# Redesigning a nanobody against a CHAD domain, one mutant at a time

The target is the CHAD domain-containing protein from Desulfosarcina ovata subsp. sediminis.

Target sequence: MATDEITETRQRLRQLSSLSKQSWIDKKLRADLHEMRFRKAIKLALLMLQRRLESGVDGPFDPVISRKLDAISVLLND

Starting nanobody, numbered straight along the chain: EVQLQASGGGFVQPGGSLRLSCAASGSISSLDIVGWFRQAPGKEREFVSAIRIASGGGSYYADSVKGRFTISRDNSKNTVYLQMNSLRAEDTATYYCAPLLGAKNLNDDDYWGQGTQVTVSS

This is the structural model for those sequences.
Amino acid sequence: MATDEITETRQRLRQLSSLSKQSWIDKKLRADLHEMRFRKAIKLALLMLQRRLESGVDGPFDPVISRKLDAISVLLND
Amino acid sequence: EVQLQASGGGFVQPGGSLRLSCAASGSISSLDIVGWFRQAPGKEREFVSAIRIASGGGSYYADSVKGRFTISRDNSKNTVYLQMNSLRAEDTATYYCAPLLGAKNLNDDDYWGQGTQVTVSS
């Protein structure tokens, strides 16, 4: 599930970038697309950080940090 | 993959109104942004309107249709609507709807599927 979510978020970022380059997009839509890209980029970074923490490579897993990352991730959802 | 089908086209006199429907094969909440495009014979496909599906999401309009067209959605019917008022001859075109963040490139002709014909004539 987490691996699938990282892949989906990367794909959505590519789609948002491609859409933002279209010549017919007006100023309002372009600004909203930029906001969406920013939120998805932060979401991706948080998902990757959470995956790394859960792997144990940096030491014991801290569930308080994981809960805070989950809370931030929810705020980044549309 | 959610597929979208446009319908509701027809013949209408100048000044008339028509409502197009864009029905989804599944939940539209997964699509983020749905858009309407149109293409008249011999012309390039052009943007008409789009709507963000998320609650409170914005609507967008090409300058040529602002004030005359209204985009909306009904999540319970998995359908996006385009209400077209004050129609003019230059609105005559085949209208297509599609997810703007779909799996395929917007430049792919197969992406657009079948549209619905709108003809504005006296």

Every structure and outcome below was computed, not measured: they are predictions of binding, based on how a model scored each interface.

## 1. I33F and L100V

This mutant changed Ile33 in CDR1 to Phe and Leu100 in CDR3 to Val. The pair was predicted to be neutral, so the starting design stayed the reference.

Ile33 had rested against the target's Met36. Phe33 kept that contact and also reached the target's Leu29 and Leu33, while Val100 still touched the target's Leu19 and Trp24, as Leu100 had. Against those gains, the backbone of the binder's Leu101 lost its hydrogen bond to the target's Gln15. The extra greasy contact and the lost bond may roughly have cancelled out.

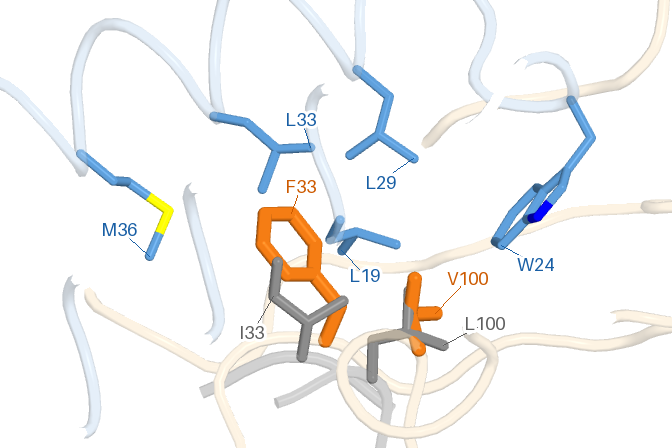
Close-up of I33F and L100V, with the old side chains in gray, the new ones in orange and the target's Leu19, Trp24, Leu29, Leu33 and Met36 in blue. The close-ups each come from a single predicted structure, whose polar contacts are dashed; the text counts only contacts that most of the models share.

## 2. A54N and L101I

Here Ala54 in CDR2 became Asn, and Leu101 in CDR3 became Ile. The calculation saw no real difference, and the reference was kept.

Ala54 had only grazed the target's Asp78, and the larger Asn54 made fuller contact with it. Ile101 stayed against the same four target residues as Leu101 (Arg12, Gln15, Leu16 and Leu19) but lost the backbone hydrogen bond to Gln15. Leu and Ile are equally greasy and similar in size, which probably explains why the side-chain contacts survived the swap.

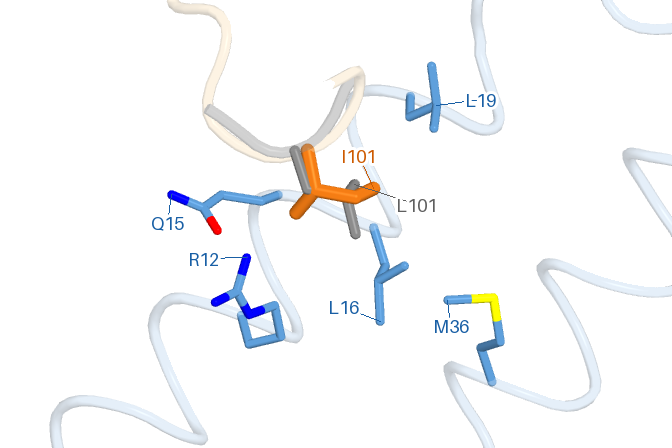
Close-up of L101I beside the target's Arg12, Gln15, Leu16, Leu19 and Met36.

## 3. R52N and L106K

This mutant replaced Arg52 in CDR2 with Asn and Leu106 in CDR3 with Lys. It was disfavored by the calculation, and the reference did not change.

Arg52 had formed a salt bridge with the target's Glu35 and lain against Met36. Asn52 has no charge, so the salt bridge disappeared, and only a slight touch on Met36 remained. Leu106 had made marginal contact with the target's Leu19 and Trp24, and Lys106 made no lasting contact at all. The missing salt bridge is the likelier cause, though the two mutations were not separated.

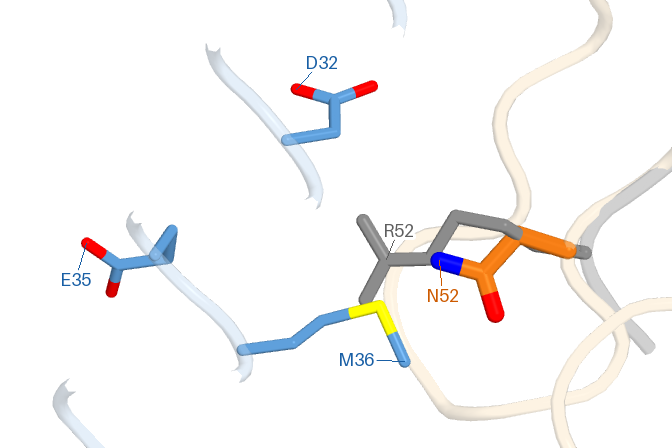
Close-up of R52N beside the target's Asp32, Glu35 and Met36.

## 4. A54S and L100A

Ala54 in CDR2 became Ser and Leu100 in CDR3 became Ala. Predicted binding was about the same as the reference, which stayed in place.

The two sites moved in opposite directions. Ser54 gained a hydrogen bond to the target's Asp78, and the neighboring Ser55 gained one too. Meanwhile Ala100 was too short to keep Leu100's contacts, losing Trp24 and only brushing Leu19, and the backbone bond from Leu101 to Gln15 was lost. New polar contacts may have paid for lost greasy ones.

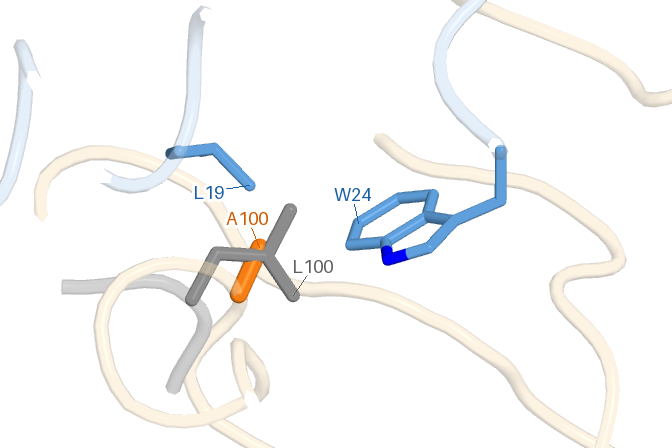
Close-up of L100A beside the target's Leu19 and Trp24.

## 5. R52L and L101F

This time Arg52 became Leu and Leu101 became Phe. The mutant was predicted to bind worse, and the reference stood.

Leu52 still lay against the target's Met36, but without a charge it could not hold the salt bridge to Glu35. Phe101 kept Arg12 and Gln15 but lost Leu16, Leu19 and the backbone bond to Gln15. The binder's Asp32 picked up a salt bridge with the target's Lys40, which evidently was not enough to compensate. Both mutations cost contacts, so the blame cannot be divided.

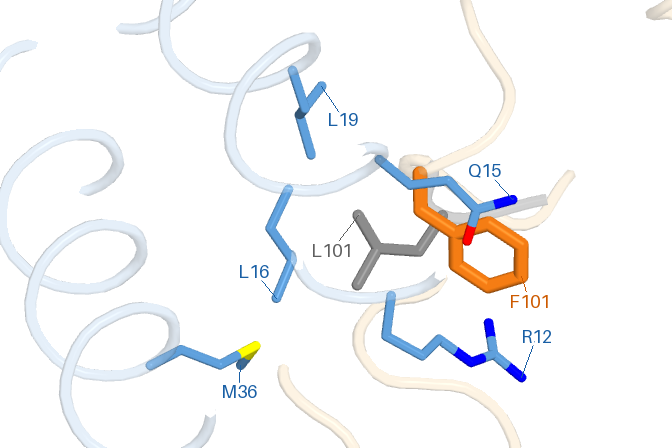
Close-up of L101F beside the target's Arg12, Gln15, Leu16, Leu19 and Met36.

## 6. I33T and L100V

Ile33 in CDR1 became Thr, together with the Leu100 to Val change in CDR3. Binding was predicted to weaken greatly, and the reference was unchanged.

The model could not place this mutant reliably on the target, so there are no new contacts to compare. In the reference, Ile33 sat on Met36 and Leu100 on Leu19 and Trp24. Val100 had been tolerated alongside Phe33, so suspicion falls on Thr33, which is smaller than Ile and carries a polar hydroxyl in a greasy spot. That remains an inference.

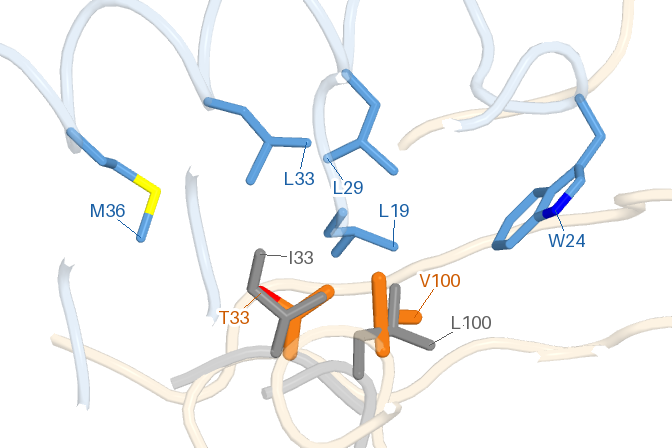
Close-up of L100V and I33T beside the target's Leu19, Trp24, Leu29, Leu33 and Met36.

## 7. D32F and I33E

Two neighbors in CDR1 changed: Asp32 to Phe and Ile33 to Glu. The pair was strongly disfavored by the calculation, leaving the reference as it was.

Again the model settled on no trustworthy placement. What was at stake is clear from the reference, where Asp32 formed a salt bridge with the target's Arg12 and Ile33 covered Met36. The mutant removed the acid from one position and put an acid into the greasy one beside it. Either change could plausibly do harm, and the result does not separate them.

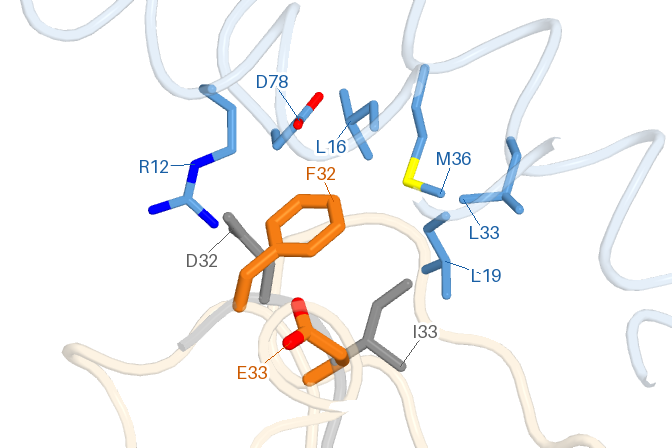
Close-up of D32F and I33E beside the target's Arg12, Leu16, Leu19, Leu33, Met36 and Asp78.

## 8. I33L and K104Y

Ile33 in CDR1 became Leu, and Lys104 in CDR3 became Tyr. This mutant was predicted to bind better, and it became the new reference.

Leu33 held the same contact with the target's Met36 that Ile33 had made. Lys104 had no lasting contact with the target, whereas Tyr104 settled against Ser18. The backbone bond from Leu101 to Gln15 was lost, so the gain came in spite of that. A broad aromatic ring in place of an idle charged chain is a reasonable explanation, but the two mutations were tested only together.

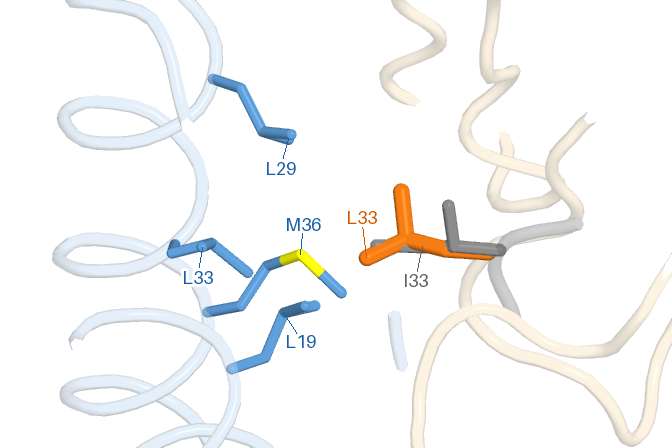
Close-up of I33L beside the target's Leu19, Leu29, Leu33 and Met36.

## 9. S55K and Y104F

Ser55 in CDR2 became Lys, and the new Tyr104 became Phe. The change was predicted to be neutral, and the reference was retained.

Ser55 had only skimmed the target's Asp78, and Lys55 found no stable partner despite its positive charge. Phe104 kept Ser18 and added contacts with Gln15 and Leu19. Tyr and Phe share the same aromatic ring, which may be why the swap made so little difference.

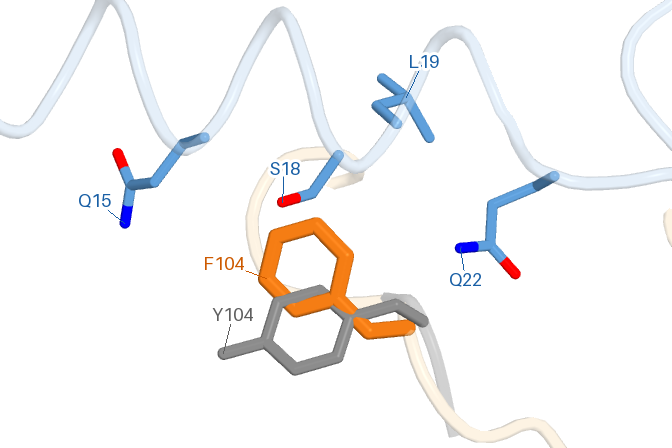
Close-up of Y104F beside the target's Gln15, Ser18, Leu19 and Gln22.

## 10. L31I and L106V

Leu31 in CDR1 became Ile and Leu106 in CDR3 became Val. Predicted binding was again level with the reference, which stayed.

Residue 31 had no lasting target contact before or after. Leu106 had lightly touched the target's Trp24, and the shorter Val106 lost even that. Around them, contacts were traded: Tyr104 gained Leu19 and Trp24, including a hydrogen bond to Trp24, while the binder's Phe37 let go of Trp24 and Leu101 let go of Leu19. Gains and losses appear to have balanced.

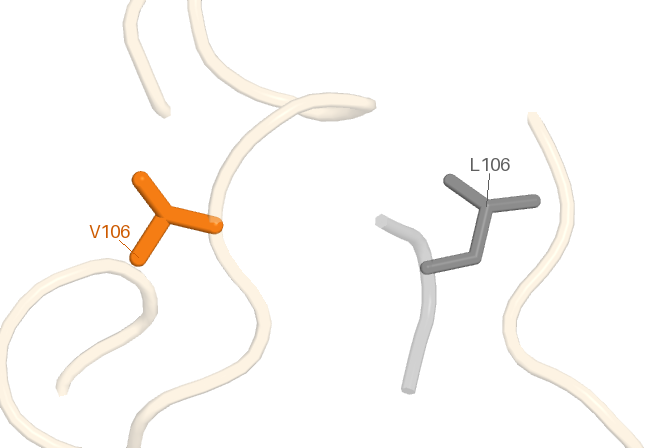
Close-up of L106V, with the old binder laid onto the new pose and no target residue close enough to be drawn.

## 11. R52L and A54S

Both mutations fell in CDR2: Arg52 to Leu and Ala54 to Ser. The mutant was predicted to bind worse, so the reference held.

In the current reference, Arg52 bridged two target acids, Glu35 and Asp78, and lay against Met36, despite having the target's Arg39 nearby. Leu52 kept only Met36. Ser54 lost the contact that Ala54 had made with Asp78, and the binder's Leu33 came away from Met36. Ser54 had been tolerated earlier, next to an intact Arg52, so the lost salt bridges are the more likely cause.

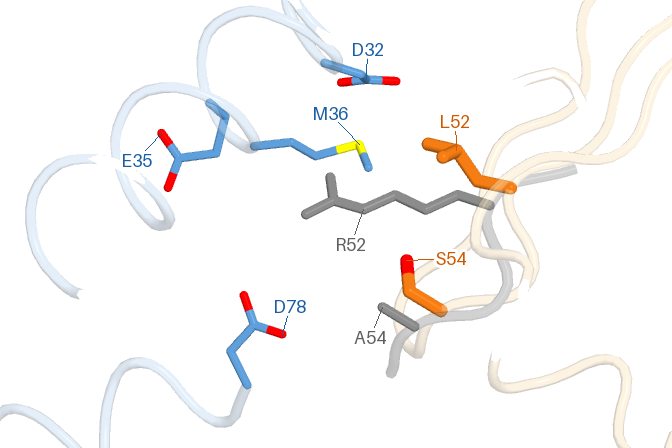
Close-up of R52L and A54S beside the target's Asp32, Glu35, Met36 and Asp78.

## 12. S30R and D32E

Two CDR1 residues changed, Ser30 to Arg and Asp32 to Glu. The pair was favored by the calculation and became the new reference.

Asp32 had formed a salt bridge with the target's Arg12. Glu32, one carbon longer, kept it and added a second with Lys40, though it still sat near the like-charged Asp78. At position 30, Ser had barely met Arg12, while Arg30 made a hydrogen bond to it through its backbone. The added salt bridge is a likely contributor, but the mutations were not tested apart.

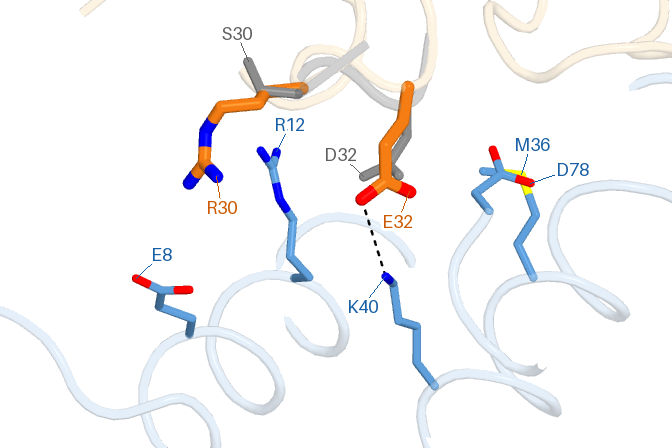
Close-up of D32E and S30R beside the target's Glu8, Arg12, Met36, Lys40 and Asp78.

## 13. S59A and A103L

Ser59 in CDR2 became Ala, and Ala103 in CDR3 became Leu. This mutant was predicted to strengthen binding and took over as the reference.

Residue 59 bonds to the target's Lys28 through its backbone, and that bond survived the loss of the Ser hydroxyl. Ala103 had scarcely met the target's Trp24. Leu103 lay firmly against it, and its backbone gained a hydrogen bond to Gln22. Since only position 103 gained contacts, the larger greasy side chain there is the more likely source of the improvement.

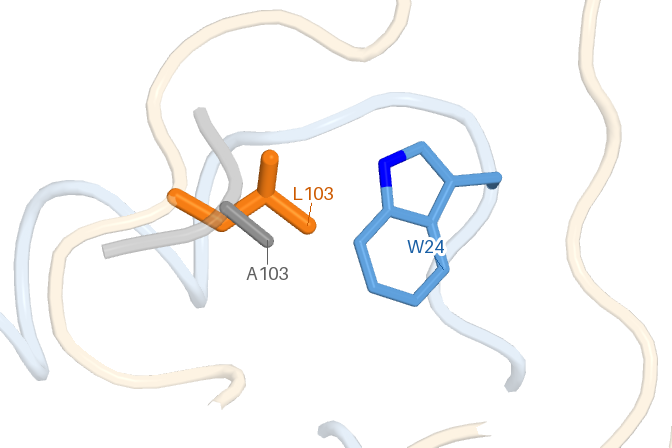
Close-up of A103L beside the target's Trp24.

## 14. R30N and L101E

Arg30 in CDR1 became Asn and Leu101 in CDR3 became Glu. The mutant was predicted to be strongly deleterious, and the reference remained.

Asn30 kept the backbone bond to the target's Arg12. Glu101 formed its own salt bridge with Arg12 and stayed on Gln15, but lost Leu16. At the same time, Glu32 lost its bridge to Arg12, and Arg52 lost its bridge to Asp78. A new charge in a partly greasy spot seems to have disturbed existing pairs instead of adding to them.

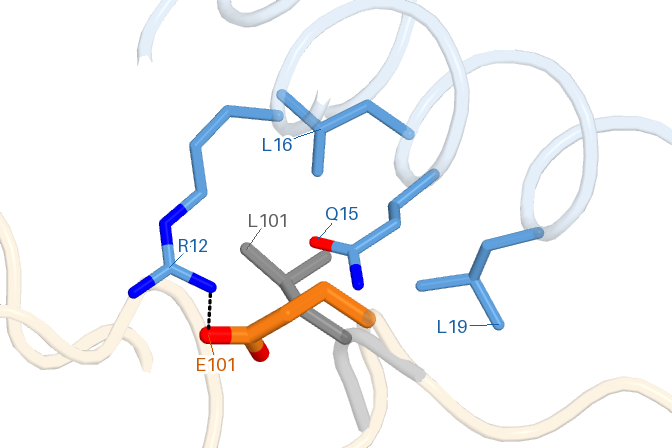
Close-up of L101E beside the target's Arg12, Gln15, Leu16 and Leu19.

## 15. A54S and L101A

Ala54 became Ser and Leu101 became Ala. Predicted binding was weaker, and the reference was kept.

Ser54 stayed on the target's Asp78 and added a hydrogen bond. Ala101, however, kept only Arg12 of the three residues Leu101 had touched, giving up Gln15 and Leu16. The backbone bond from Leu103 to Gln22 also went. With position 54 gaining a contact, the shortened side chain at 101 is the likelier culprit.

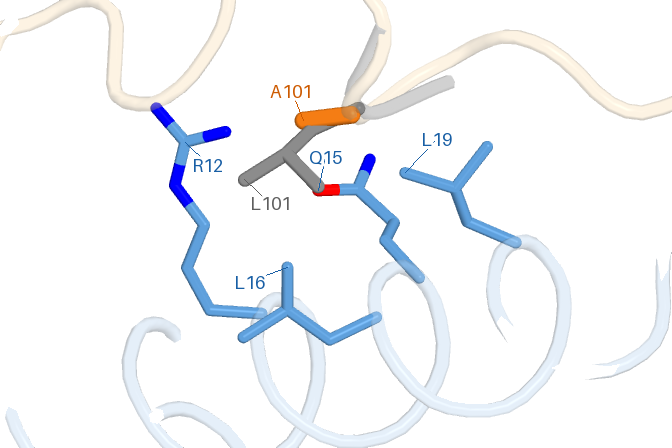
Close-up of L101A beside the target's Arg12, Gln15, Leu16 and Leu19.

## 16. R30Y and R52K

Arg30 in CDR1 became Tyr, and Arg52 in CDR2 became Lys. The calculation disfavored the pair, and the reference stood.

Tyr30 kept the backbone bond to Arg12. Lys52 stayed against Met36 but lost the salt bridges to both Glu35 and Asp78, even though it carries the same positive charge as Arg. Leu103's backbone bond to Gln22 was lost as well. The broken salt bridges offer the plainest explanation, and they suggest that positive charge alone was not enough at position 52.

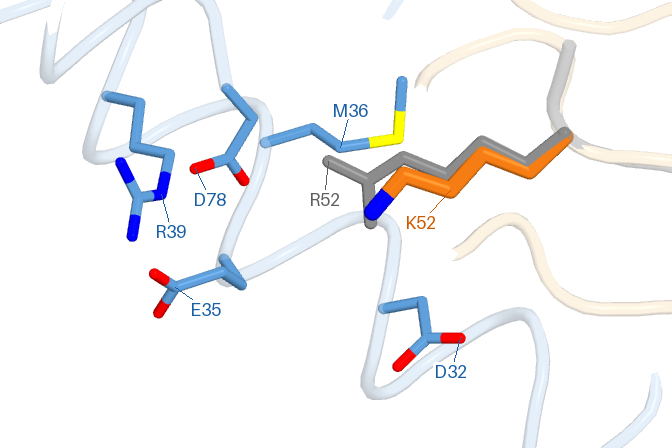
Close-up of R52K beside the target's Asp32, Glu35, Met36, Arg39 and Asp78.

## 17. E32R and L100W

Glu32 in CDR1 became Arg, and Leu100 in CDR3 became Trp. Binding was predicted to be far worse, with no change to the reference.

The model gave no dependable placement, so the new contacts are unknown. In the reference, Glu32 paired with the target's Arg12 and Lys40. Arg32 would instead bring a positive charge towards two others, which probably repels. Trp100 is also much bulkier than the Leu that had touched Leu19 and Trp24, and its share of the damage cannot be told.

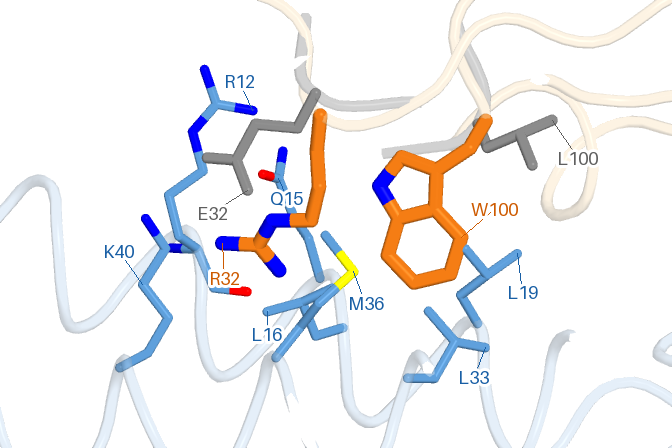
Close-up of E32R and L100W, with the mutant laid onto the earlier design's pose, beside the target's Arg12, Gln15, Leu16, Leu19, Leu33, Met36 and Lys40.

## 18. R52L and L106F

Arg52 in CDR2 became Leu and Leu106 in CDR3 became Phe. The mutant was predicted to bind far worse, and the reference was not replaced.

Phe106 kept Leu106's contact with the target's Trp24. Leu52 kept Met36 but lost the salt bridges to Glu35 and Asp78, and nearby Leu33 and Ala54 lost their contacts with Met36 and Asp78. The missing charge at position 52 probably mattered, though the contacts do not show why the drop was so large.

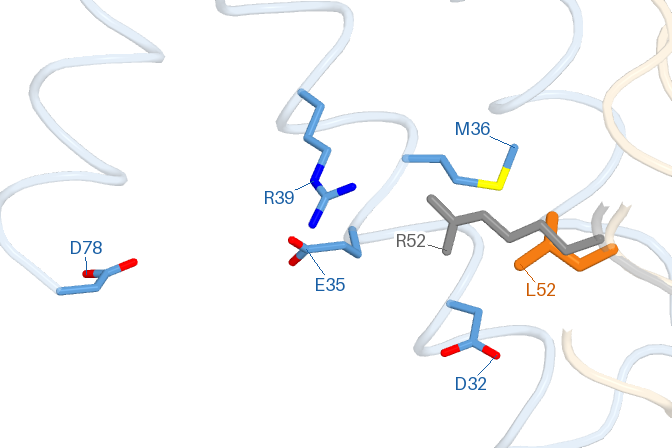
Close-up of R52L beside the target's Asp32, Glu35, Met36, Arg39 and Asp78.

## The best design

The best design overall was the S59A and A103L mutant, which also carried I33L, K104Y, S30R and D32E. It was predicted to bind far better than the starting nanobody, with moderate confidence in the modelled interface.

Final sequence: EVQLQASGGGFVQPGGSLRLSCAASGSISRLELVGWFRQAPGKEREFVSAIRIASGGGAYYADSVKGRFTISRDNSKNTVYLQMNSLRAEDTATYYCAPLLGLYNLNDDDYWGQGTQVTVSS

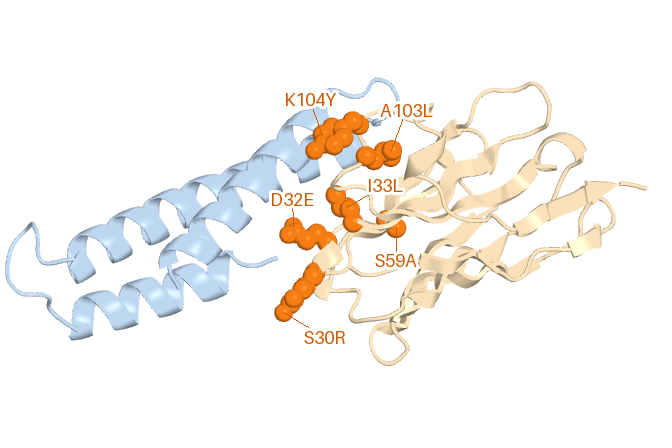
The whole final complex, with the target in pale blue, the binder in pale orange and the side chains that differ from the start (S30R, D32E, I33L, S59A, A103L and K104Y) as orange spheres.

## What this target wants from a binder

The predictions favor matching charges at two binder positions. Position 52 wants Arg, to pair with the target's Glu35 and Asp78: Asn, Leu and Lys all appeared only in mutants that scored worse, and Leu did so with three different partners. Position 32 wants an acid facing Arg12 and Lys40. Glu came with an improvement, while Phe and Arg appeared in mutants that failed badly, each alongside another mutation.

Greasy side chains suit the neighboring surface. At position 33, Leu, Ile and Phe were all acceptable against Met36, while the pairs containing Thr or Glu collapsed. Position 101 favors Leu or Ile. Ala, Phe and Glu there all came with losses, although the Phe mutant had also lost Arg52. Around the target's Trp24, Leu103 looks useful, and position 100 tolerated Val or even Ala in some pairs. Position 104 favors an aromatic residue, Tyr or Phe, near Ser18.

Some positions matter less for their side chains. Residues 30 and 59 bond through their backbones, and those bonds survived every change tried there. Position 54 accepted Ala, Ser or Asn when Arg52 and Leu101 were not disturbed. The framework residues Phe37, Phe47 and Tyr60 also contribute contacts but were never varied, so their importance is untested.

What to avoid, according to the predictions, is losing Arg52, placing a positive charge at position 32, or putting an acid among the greasy contacts at 33 and 101. Because the mutations came in pairs, these lessons are best treated as strong hints to be tested one change at a time.